The surface this antibody covers on Metev_0115, a UPF0235 protein from Methanosarcinaceae, is a patchwork of helices and loops running out to the C-terminus. It mixes hydrophobic side chains with acidic ones and exposed backbone.

The target sequence: MSLEDAVRKSDNLVVIDISVTPNSKTINVPDNYNQWRNRIEVKLTQKAESGKANNQLIENFSEFFGVNKSSIKITSGEKSSQKSVSVKGLSYDDAVSILKSGLNDLNDL

The starting antibody Fv: VH: QVQLVQSGSELKKPGASVKVSCKASGYTFRVHFLHWVRQAPGQGLEWMGWIRPATGVTTYADDFKGRFVFSLDTSVSTAYLQISSLKAEDTAVYYCARSTPKYRLFPYWGQGTLVTVSS VL: DIVMTQSPLSLPVTPGEPASISCKSSQSLLEGGDDINRLAWYLQKPGQSPQLLIYWASKRKSGVPDRFSGSGSGTDFTLKISRVEAEDVGVYYCKQDLFRSAFGQGTKLEIK

This is the structural model for those sequences.
């Protein structure tokens, strides 16, 4: 399994399978690729309470991909650490490339 | 080796327009935000905003909403800053910079383009 | 908007002596609580484009000499040069990237 397998095209959307760690000391979006779970790992600082972590997730993916918040939706697992997120206005190839670059963000430093 | 190469200096009259280019190489152009930064003569750096090449989505700092337009030609890995209705106050060096994808640090800058607006 | 305020704005220094530059933000720059300050330092040498020196308040970019150090957290940050050399002249800027971006006014370091 590779990062490409955590991302799929669905109709006019790109869907990303993620694993969220809430109540973390840091925000890290994306944090890692989990090969065993085939998910993009994400750290959030908000608690896993109704809506707080989910809102932080949407905000950080919106900023990371450079899309409007309305383009980001949680399509499954709203009450689970294992979620899927859809993104409008982004191709599969661009989503994969941006995720890979985010996981290597500090290589330029 | 990431490089950002900008177009040459411009001398313009008030009311004209200018289009500054920033050609990127050494990385996947569509993947990283590209930023514009202004520096008026003798003044500090001012962040003007960014564009995401993958989506064409822009954000402008408040002072740069209006006459300043970011655009792209992804086929030649080039970003553009267009300034319309030039004023003397627009006289400055304009830099492009590529940020890191997640933390918006600027390890790579263009060489700058001087735009001079005078009667 | 997050406002970045530097002091001093002009800093004449004798070669070999230390230098210290303060940067204050109008809001905390901590992302995710205590761990990451979204604060960077840039140097613009005369006639050059700016260059990244310090990120996350205290991490040196690769190739930056260890006489440069950054410290601070939240709203108060400091850049120190333990022994100023002639090549260190230029304007130093702090920059936040927690919300969009914003530069401080700059501190011009010059040799007396």
């Amino acid at each position: 399994m590779s990062l490409e397998d955590a991302v799929r095209k669905s109709d006019n959307l790109v869907v990303i399978d993620i694993s969220v760690t809430p109540n973390s000391k840091t925000i890290n979006v994306p944090d890692n690729y989990n090969q065993w779970r085939n998910r993009i790992e994400v750290k959030l600082t908000q608690k896993a309470e109704s809506g707080k972590a989910n809102n932080q997730l949407i905000e950080n993916f919106s900023e990371f991909f450079g899309v409007n918040k309305s383009s980001i939706k949680i399509t499954s697992g709203e009450k689970s650490s294992q979620k899927s997120v859809s993104v409008k206005g982004l191709s599969y190839d661009d989503a994969v490339s941006i995720l890979k670059s985010g996981l290597n963000d500090l290589n330029d430093l | 080796q990431v490089q950002l190469v900008q177009s040459g200096s411009e001398l313009k009259k008030p009311g004209a327009s200018v289009k500054v280019s920033c050609k990127a190489s050494g990385y996947t152009f569509r993947v990283h935000f590209l930023h514009w930064v202004r520096q008026a003569p003798g003044q500090g750096l001012e962040w003007m905003g960014w564009i995401r090449p993958a989506t064409g989505v822009t954000t402008y700092a408040d002072d740069f909403k209006g006459r300043f337009v970011f655009s792209l030609d992804t086929s030649v890995s080039t970003a553009y800053l267009q300034i319309s209705s030039l004023k003397a106050e627009d006289t400055a060096v304009y830099y492009c910079a590529r940020s890191t994808p997640k933390y918006r640090l600027f390890p790579y800058w263009g060489q700058g383009t001087l735009v001079t607006v005078s009667s | 908007d997050i406002v970045m305020t530097q002091s001093p704005l002009s800093l004449p220094v004798t070669p070999g002596e230390p230098a210290s530059i303060s940067c204050k933000s109008s809001q905390s720059l901590l992302e995710g609580g205590d761990d990451i300050n979204r604060l960077a330092w840039y140097l613009q040498k005369p006639g050059q484009s700016p260059q990244l020196l310090i990120y996350w308040a205290s991490k040196r970019k690769s190739g930056v000499p260890d006489r440069f150090s950054g410290s601070g957290s939240g709203t108060d940050f400091t850049l120190k040069i333990s022994r100023v050399e002639a090549e260190d002249v230029g304007v130093y800027y702090c920059k936040q990237d927690l919300f969009r971006s914003a530069f401080g006014q700059g501190t011009k370091l010059e040799i007396k």

Binder residues are marked HC or LC for the heavy or light chain and numbered sequentially along each, while unmarked residues belong to the target. Every structure and binding outcome here comes from computer prediction, not measurement. Each step mutates the incumbent, the best design so far, and is compared with it.

The first step is HC Arg52Ile, which, judged against the incumbent, confers greatly diminished predicted binding. In CDR-H2, the arginine hydrogen-bonds to the backbone of Phe64 and Phe65 and lies against Phe65 and Ile98. Isoleucine touches only Gly66, and HC Tyr103 also loses its hydrogen bond to Asn28. A branched, nonpolar side chain seems a poor match for this exposed backbone.

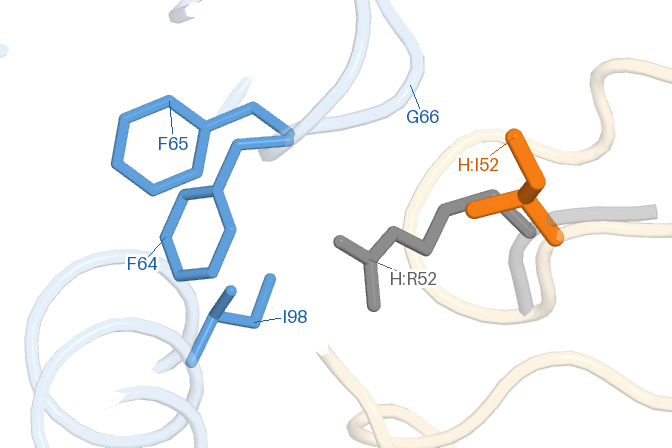
HC Arg52Ile beside Phe64, Phe65, Gly66 and Ile98, with the old side chain gray, the new one orange and target residues blue. Dashes in these pictures mark polar contacts in a single prediction; the text counts only contacts that most of the models share.

Combining HC Arg52Trp with LC Glu31Asp is expected to lower affinity sharply. Tryptophan keeps the backbone hydrogen bond to Phe65 and contacts Gly66 and Ile98, but gives up the bond to Phe64. In CDR-L1, the shorter aspartate only grazes Thr26 and Ile27, where glutamate rested on Ile27. Either mutation could be responsible.

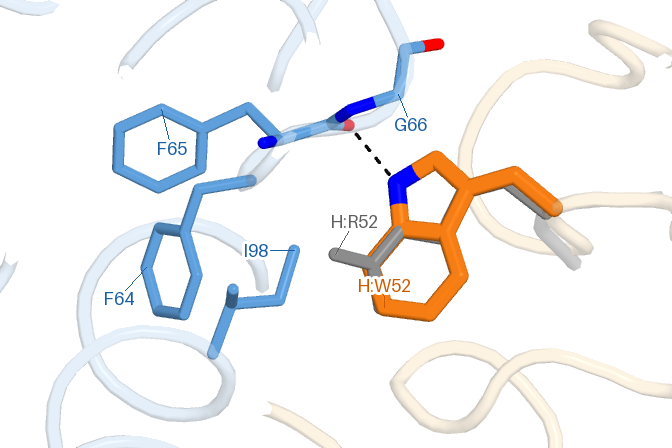
HC Arg52Trp with Phe64, Phe65, Gly66 and Ile98.

Per the model, LC Lys61Tyr probably lowers affinity. Both side chains at this CDR-L2 position lean on Leu109, the target's last residue. Nearby, however, HC Arg98 trades its salt bridge with Asp108 for a backbone hydrogen bond. Lysine's flexibility and positive charge may suit this acidic tail better than a rigid ring.

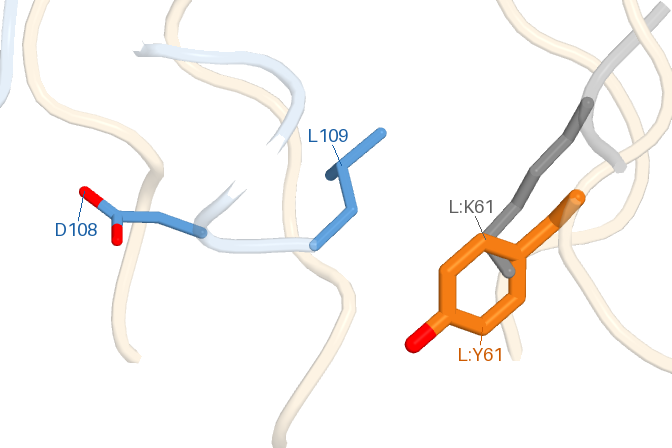
LC Lys61Tyr with Asp108 and Leu109.

Set against the incumbent, a variant with HC Thr55Val and LC Glu31Asp is predicted to bind about the same. Valine lacks the hydroxyl that bonded to the Gly66 backbone and nestles against Val67 instead, while the aspartate again hardly reaches the target. Its tolerance here suggests that tryptophan was the main trouble in the earlier pair. The starting design stays.

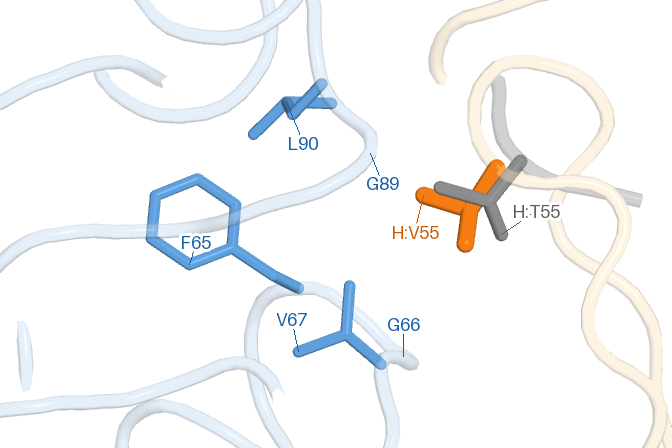
HC Thr55Val among Phe65, Gly66, Val67, Gly89 and Leu90.

Next come HC Arg52Tyr and HC Arg98Glu, and the predicted call is greatly reduced binding. The model cannot place this variant reliably, so there are no new contacts to read. The pair removes the arginine that bonds to Phe64 and Phe65 and reverses the CDR-H3 charge paired with Asp108, where repulsion is plausible.

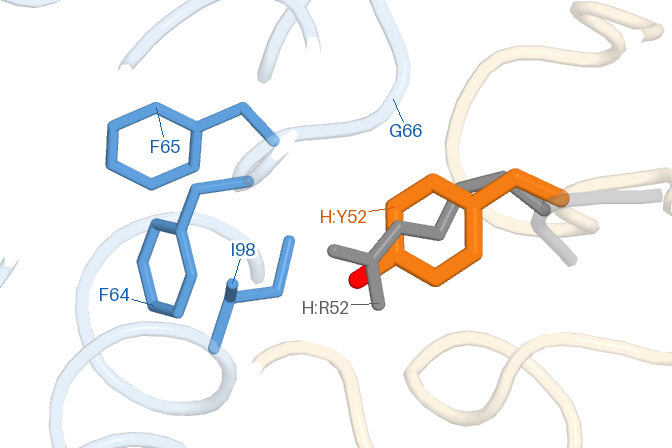
HC Arg52Tyr with Phe64, Phe65, Gly66 and Ile98.

Compared with the incumbent, HC Val57Gly confers improved predicted binding. This CDR-H2 position only brushes Gly66, before and after, but HC Trp50 now settles against that glycine. Removing the side chain may let the loop sit closer, although HC Tyr103 loses touch with Leu106. This variant becomes the incumbent.

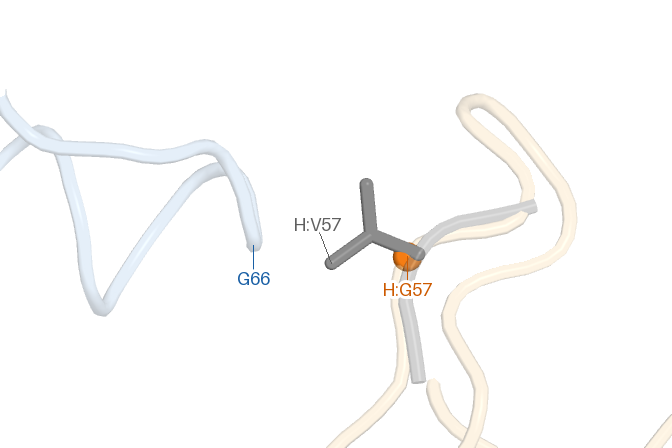
HC Val57Gly next to Gly66.

LC Glu31Arg together with LC Arg38Tyr is expected to raise affinity. Arginine keeps the Ile27 contact and adds a hydrogen bond to Asn60, and the neighboring LC Gly32 gains a backbone bond to Thr45. LC position 38 has no lasting target contact with either residue. A long, positive hydrogen-bond donor is an appealing explanation, but the tyrosine could contribute indirectly. Both mutations are carried forward.

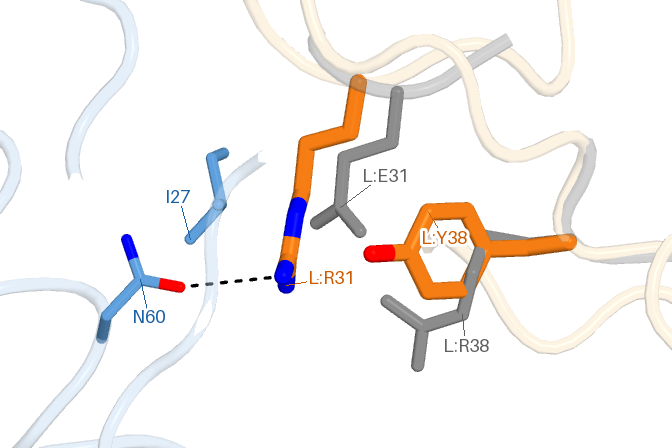
LC Glu31Arg and LC Arg38Tyr with Ile27 and Asn60, the old binder overlaid on the new pose.

According to the model, HC Tyr108Ser with LC Asp34Glu probably lowers affinity. The CDR-H3 tyrosine lay against Asp108 and hydrogen-bonded to it, whereas serine makes no stable contact, and the HC Arg98 salt bridge also goes. In CDR-L1, aspartate fitted against Thr26 and Ile27 and bonded to the Ile27 backbone; the longer glutamate merely skims Lys25 and Thr26. Both sites lose contacts, so neither can be singled out.

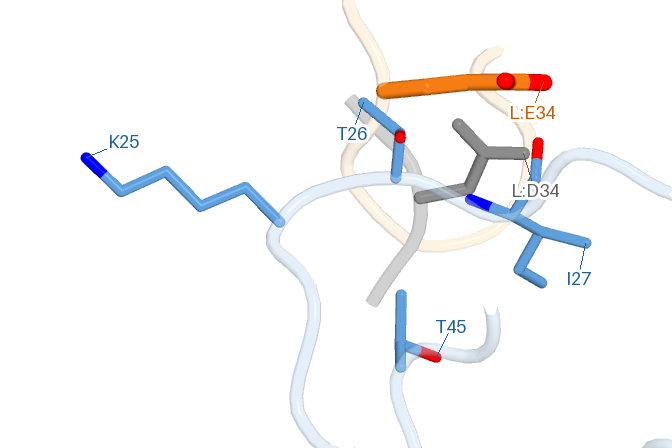
LC Asp34Glu with Lys25, Thr26, Ile27 and Thr45.

The HC Lys102Asn variant is predicted to bind far more weakly than the incumbent. From CDR-H3, lysine stretches along Pro30, Phe64, Gly102 and Asp105, hydrogen-bonding to Asn28 and the backbone of Pro30 and Gly102. Asparagine retains only the Phe64 contact and a bond from its own backbone to Asp105. The site appears to need a long aliphatic stem with a donor at its tip.

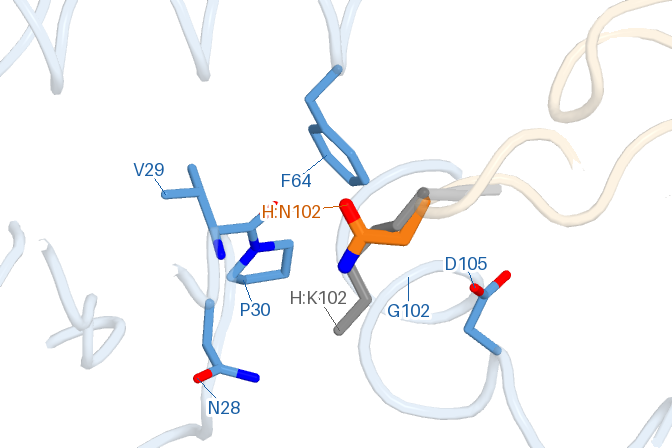
HC Lys102Asn among Asn28, Val29, Pro30, Phe64, Gly102 and Asp105.

For HC Pro107Val with LC Lys61Tyr, the prediction is much reduced binding. Proline and valine both sit at the fringe of the target's tail, and tyrosine keeps the Leu109 contact. Elsewhere, HC Tyr108 loses its bond to Asp108 and HC Lys102 slips off Pro30. The tyrosine was unfavorable alone in the starting design, and losing proline's rigidity may further unsettle CDR-H3.

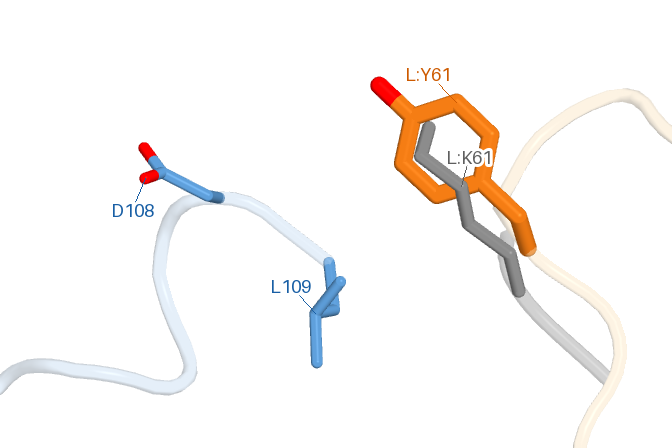
LC Lys61Tyr beside Asp108 and Leu109.

Judged against the incumbent, LC Arg31Lys confers essentially no change in predicted binding. Lysine preserves the Ile27 contact and the Asn60 hydrogen bond, and adds a salt bridge to Glu63 that brings no clear gain. Either long, basic side chain seems to serve, and arginine stays.

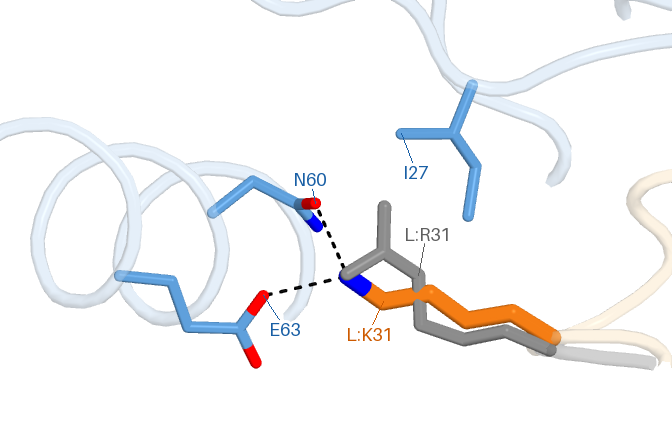
LC Arg31Lys with Ile27, Asn60 and Glu63.

HC Arg52Met plus LC Tyr55Arg is expected to lower affinity. Methionine keeps the Ile98 contact but drops the backbone bonds to Phe64 and Phe65. At LC position 55, in the framework, arginine touches Leu109 as tyrosine did, while HC Pro107 replaces HC Leu105 against that leucine. This pair alone cannot tell us which change matters.

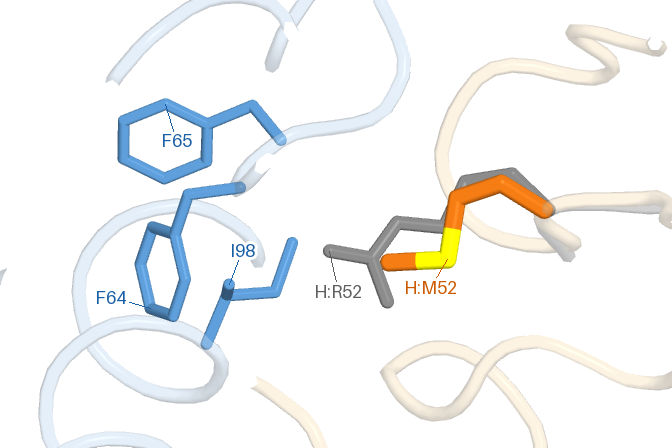
HC Arg52Met with Phe64, Phe65 and Ile98.

Per the model, LC Tyr55Asp probably cuts affinity steeply. Aspartate scarcely reaches Leu109, and the loss spreads: HC Tyr103 leaves Leu106 and HC Tyr108 lets go of Asp108. A small, negative side chain is likely a poor substitute for an aromatic ring beside a tail that is both greasy and acidic.

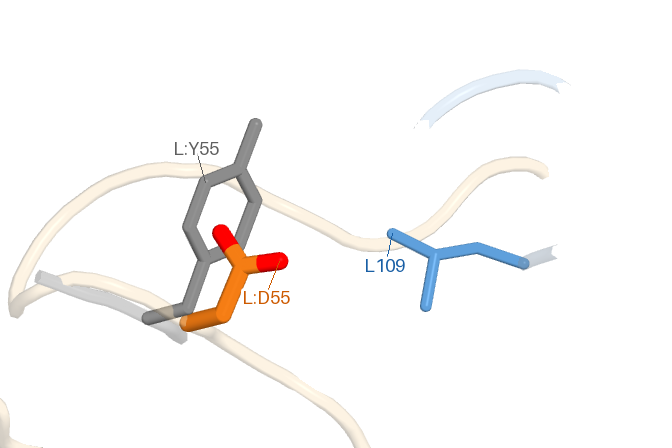
LC Tyr55Asp next to Leu109.

The HC Arg52Asn variant and the incumbent are predicted to bind about equally. Asparagine gives up Ile98 and shifts the backbone hydrogen bonds from Phe64 and Phe65 to Phe65 and Gly66. A positive charge therefore seems unnecessary here, since a compact polar group can also engage this stretch. Arginine is retained.

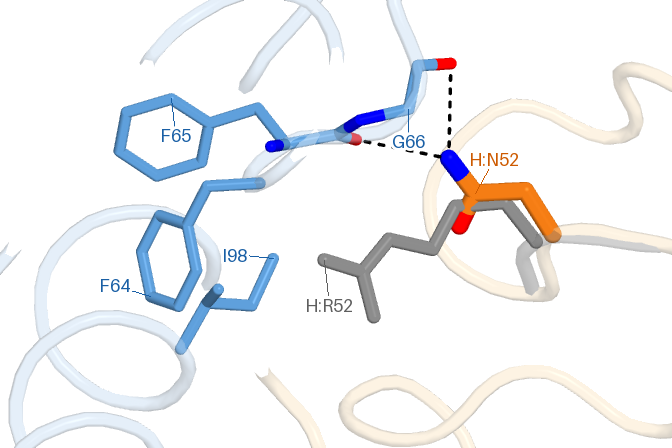
HC Arg52Asn with Phe64, Phe65, Gly66 and Ile98.

With LC Gly32Gln and LC Ser62Tyr, the predicted call is reduced binding. Both positions keep the hydrogen bonds their backbones make, to Thr45 and Leu109 respectively, and the larger side chains add no contacts. Meanwhile LC Asp34 loses its bond to Ile27, and HC Tyr108 its bond to Asp108. The extra bulk may disturb these neighbors.

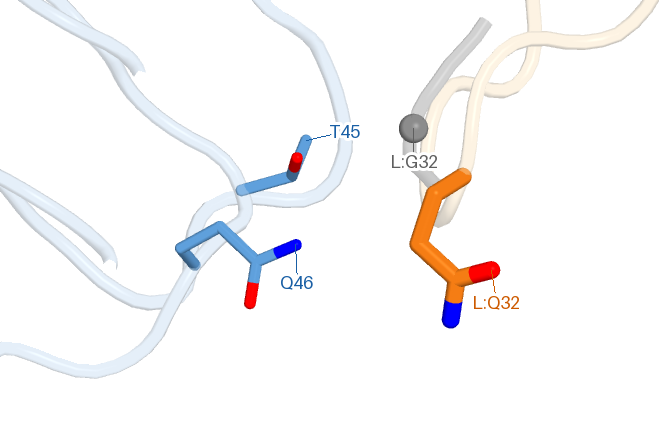
LC Gly32Gln near Thr45 and Gln46.

On its own, LC Tyr55Arg confers diminished predicted binding relative to the incumbent. Arginine reaches Leu106 as well as Leu109, but HC Leu105 again yields its place on Leu109 to HC Pro107. A flat ring may support this hydrophobic cluster better than a charged chain. This mutation could also account for the earlier loss alongside HC Arg52Met, leaving methionine's effect uncertain.

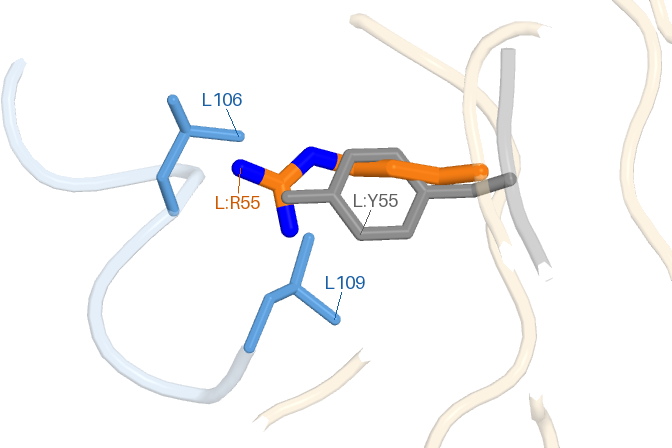
LC Tyr55Arg with Leu106 and Leu109.

Pairing HC Arg30Ser with LC Tyr55Arg is expected to lower affinity. In CDR-H1, a salt bridge to Asp94 becomes a hydrogen bond, while the LC arginine repeats its rearrangement around Leu109. The decline resembles that of LC Tyr55Arg alone, so there is no clear extra cost from serine.

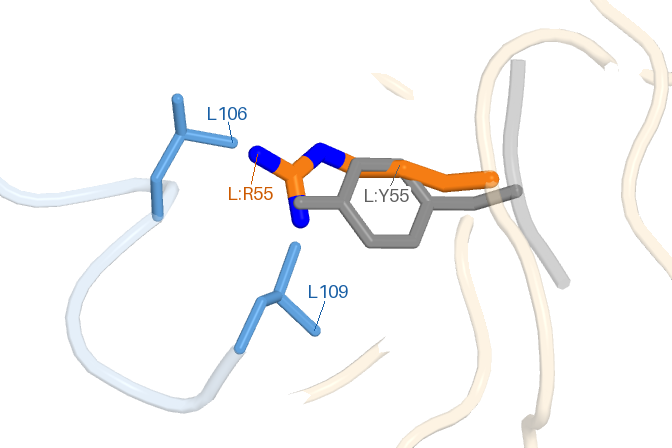
LC Tyr55Arg beside Leu106 and Leu109.

By the model's account, HC Pro101Lys with LC Gly32Asn probably lowers affinity a great deal. The CDR-H3 proline rested on Ser101 and Asp105; lysine extends toward Ile98 and Gly102 and bonds to the Phe64 backbone. Despite those additions, HC Tyr103 comes away from Asp105 and Leu106, and LC Asn32 loses glycine's bond to Thr45. Proline and glycine both shape loops, so either replacement could be disruptive.

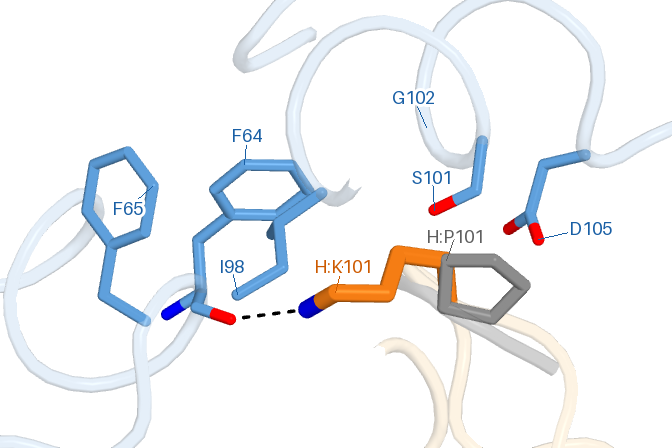
HC Pro101Lys among Phe64, Phe65, Ile98, Ser101, Gly102 and Asp105.

The best design overall carries HC Val57Gly, LC Glu31Arg and LC Arg38Tyr. It is predicted to bind far better than the start, with a confidently modelled interface.

Its sequence: VH: QVQLVQSGSELKKPGASVKVSCKASGYTFRVHFLHWVRQAPGQGLEWMGWIRPATGGTTYADDFKGRFVFSLDTSVSTAYLQISSLKAEDTAVYYCARSTPKYRLFPYWGQGTLVTVSS VL: DIVMTQSPLSLPVTPGEPASISCKSSQSLLRGGDDINYLAWYLQKPGQSPQLLIYWASKRKSGVPDRFSGSGSGTDFTLKISRVEAEDVGVYYCKQDLFRSAFGQGTKLEIK

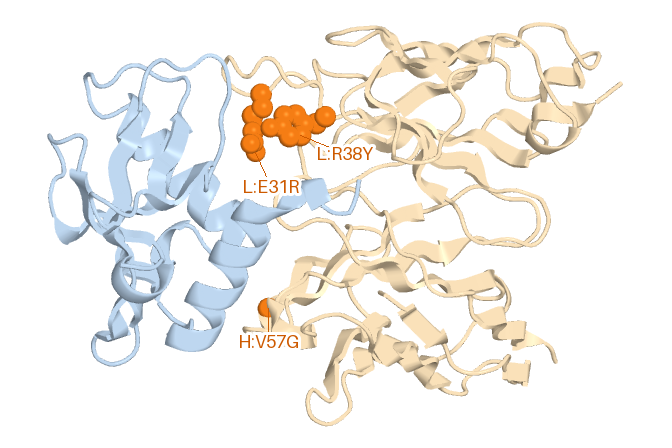
The whole complex, with the target pale blue, the binder pale orange and side chains that differ from the start as orange spheres.

The predictions favor a binder centered on HC Lys102, long enough to lie along Phe64 and bond to Asn28 and the nearby backbone. The backbone from Phe64 to Gly66 is best served by a polar donor at HC position 52, arginine or asparagine, with glycine at HC position 57. Near Ile27 and Asn60, the favored designs have arginine or lysine at LC position 31, accompanied by LC Tyr38. At the target's tail they keep LC Tyr55 and LC Lys61 on Leu109, and HC Arg98 and HC Tyr108 on Asp108, though the latter two were only changed alongside other mutations.

The predictions argue against shortening HC Lys102, putting isoleucine or probably an aromatic at HC position 52, placing either charge at LC position 55, or putting tyrosine at LC position 61. On weaker, paired evidence, they also favor leaving HC Pro101, HC Pro107, LC Gly32, LC Asp34 and LC Ser62 alone.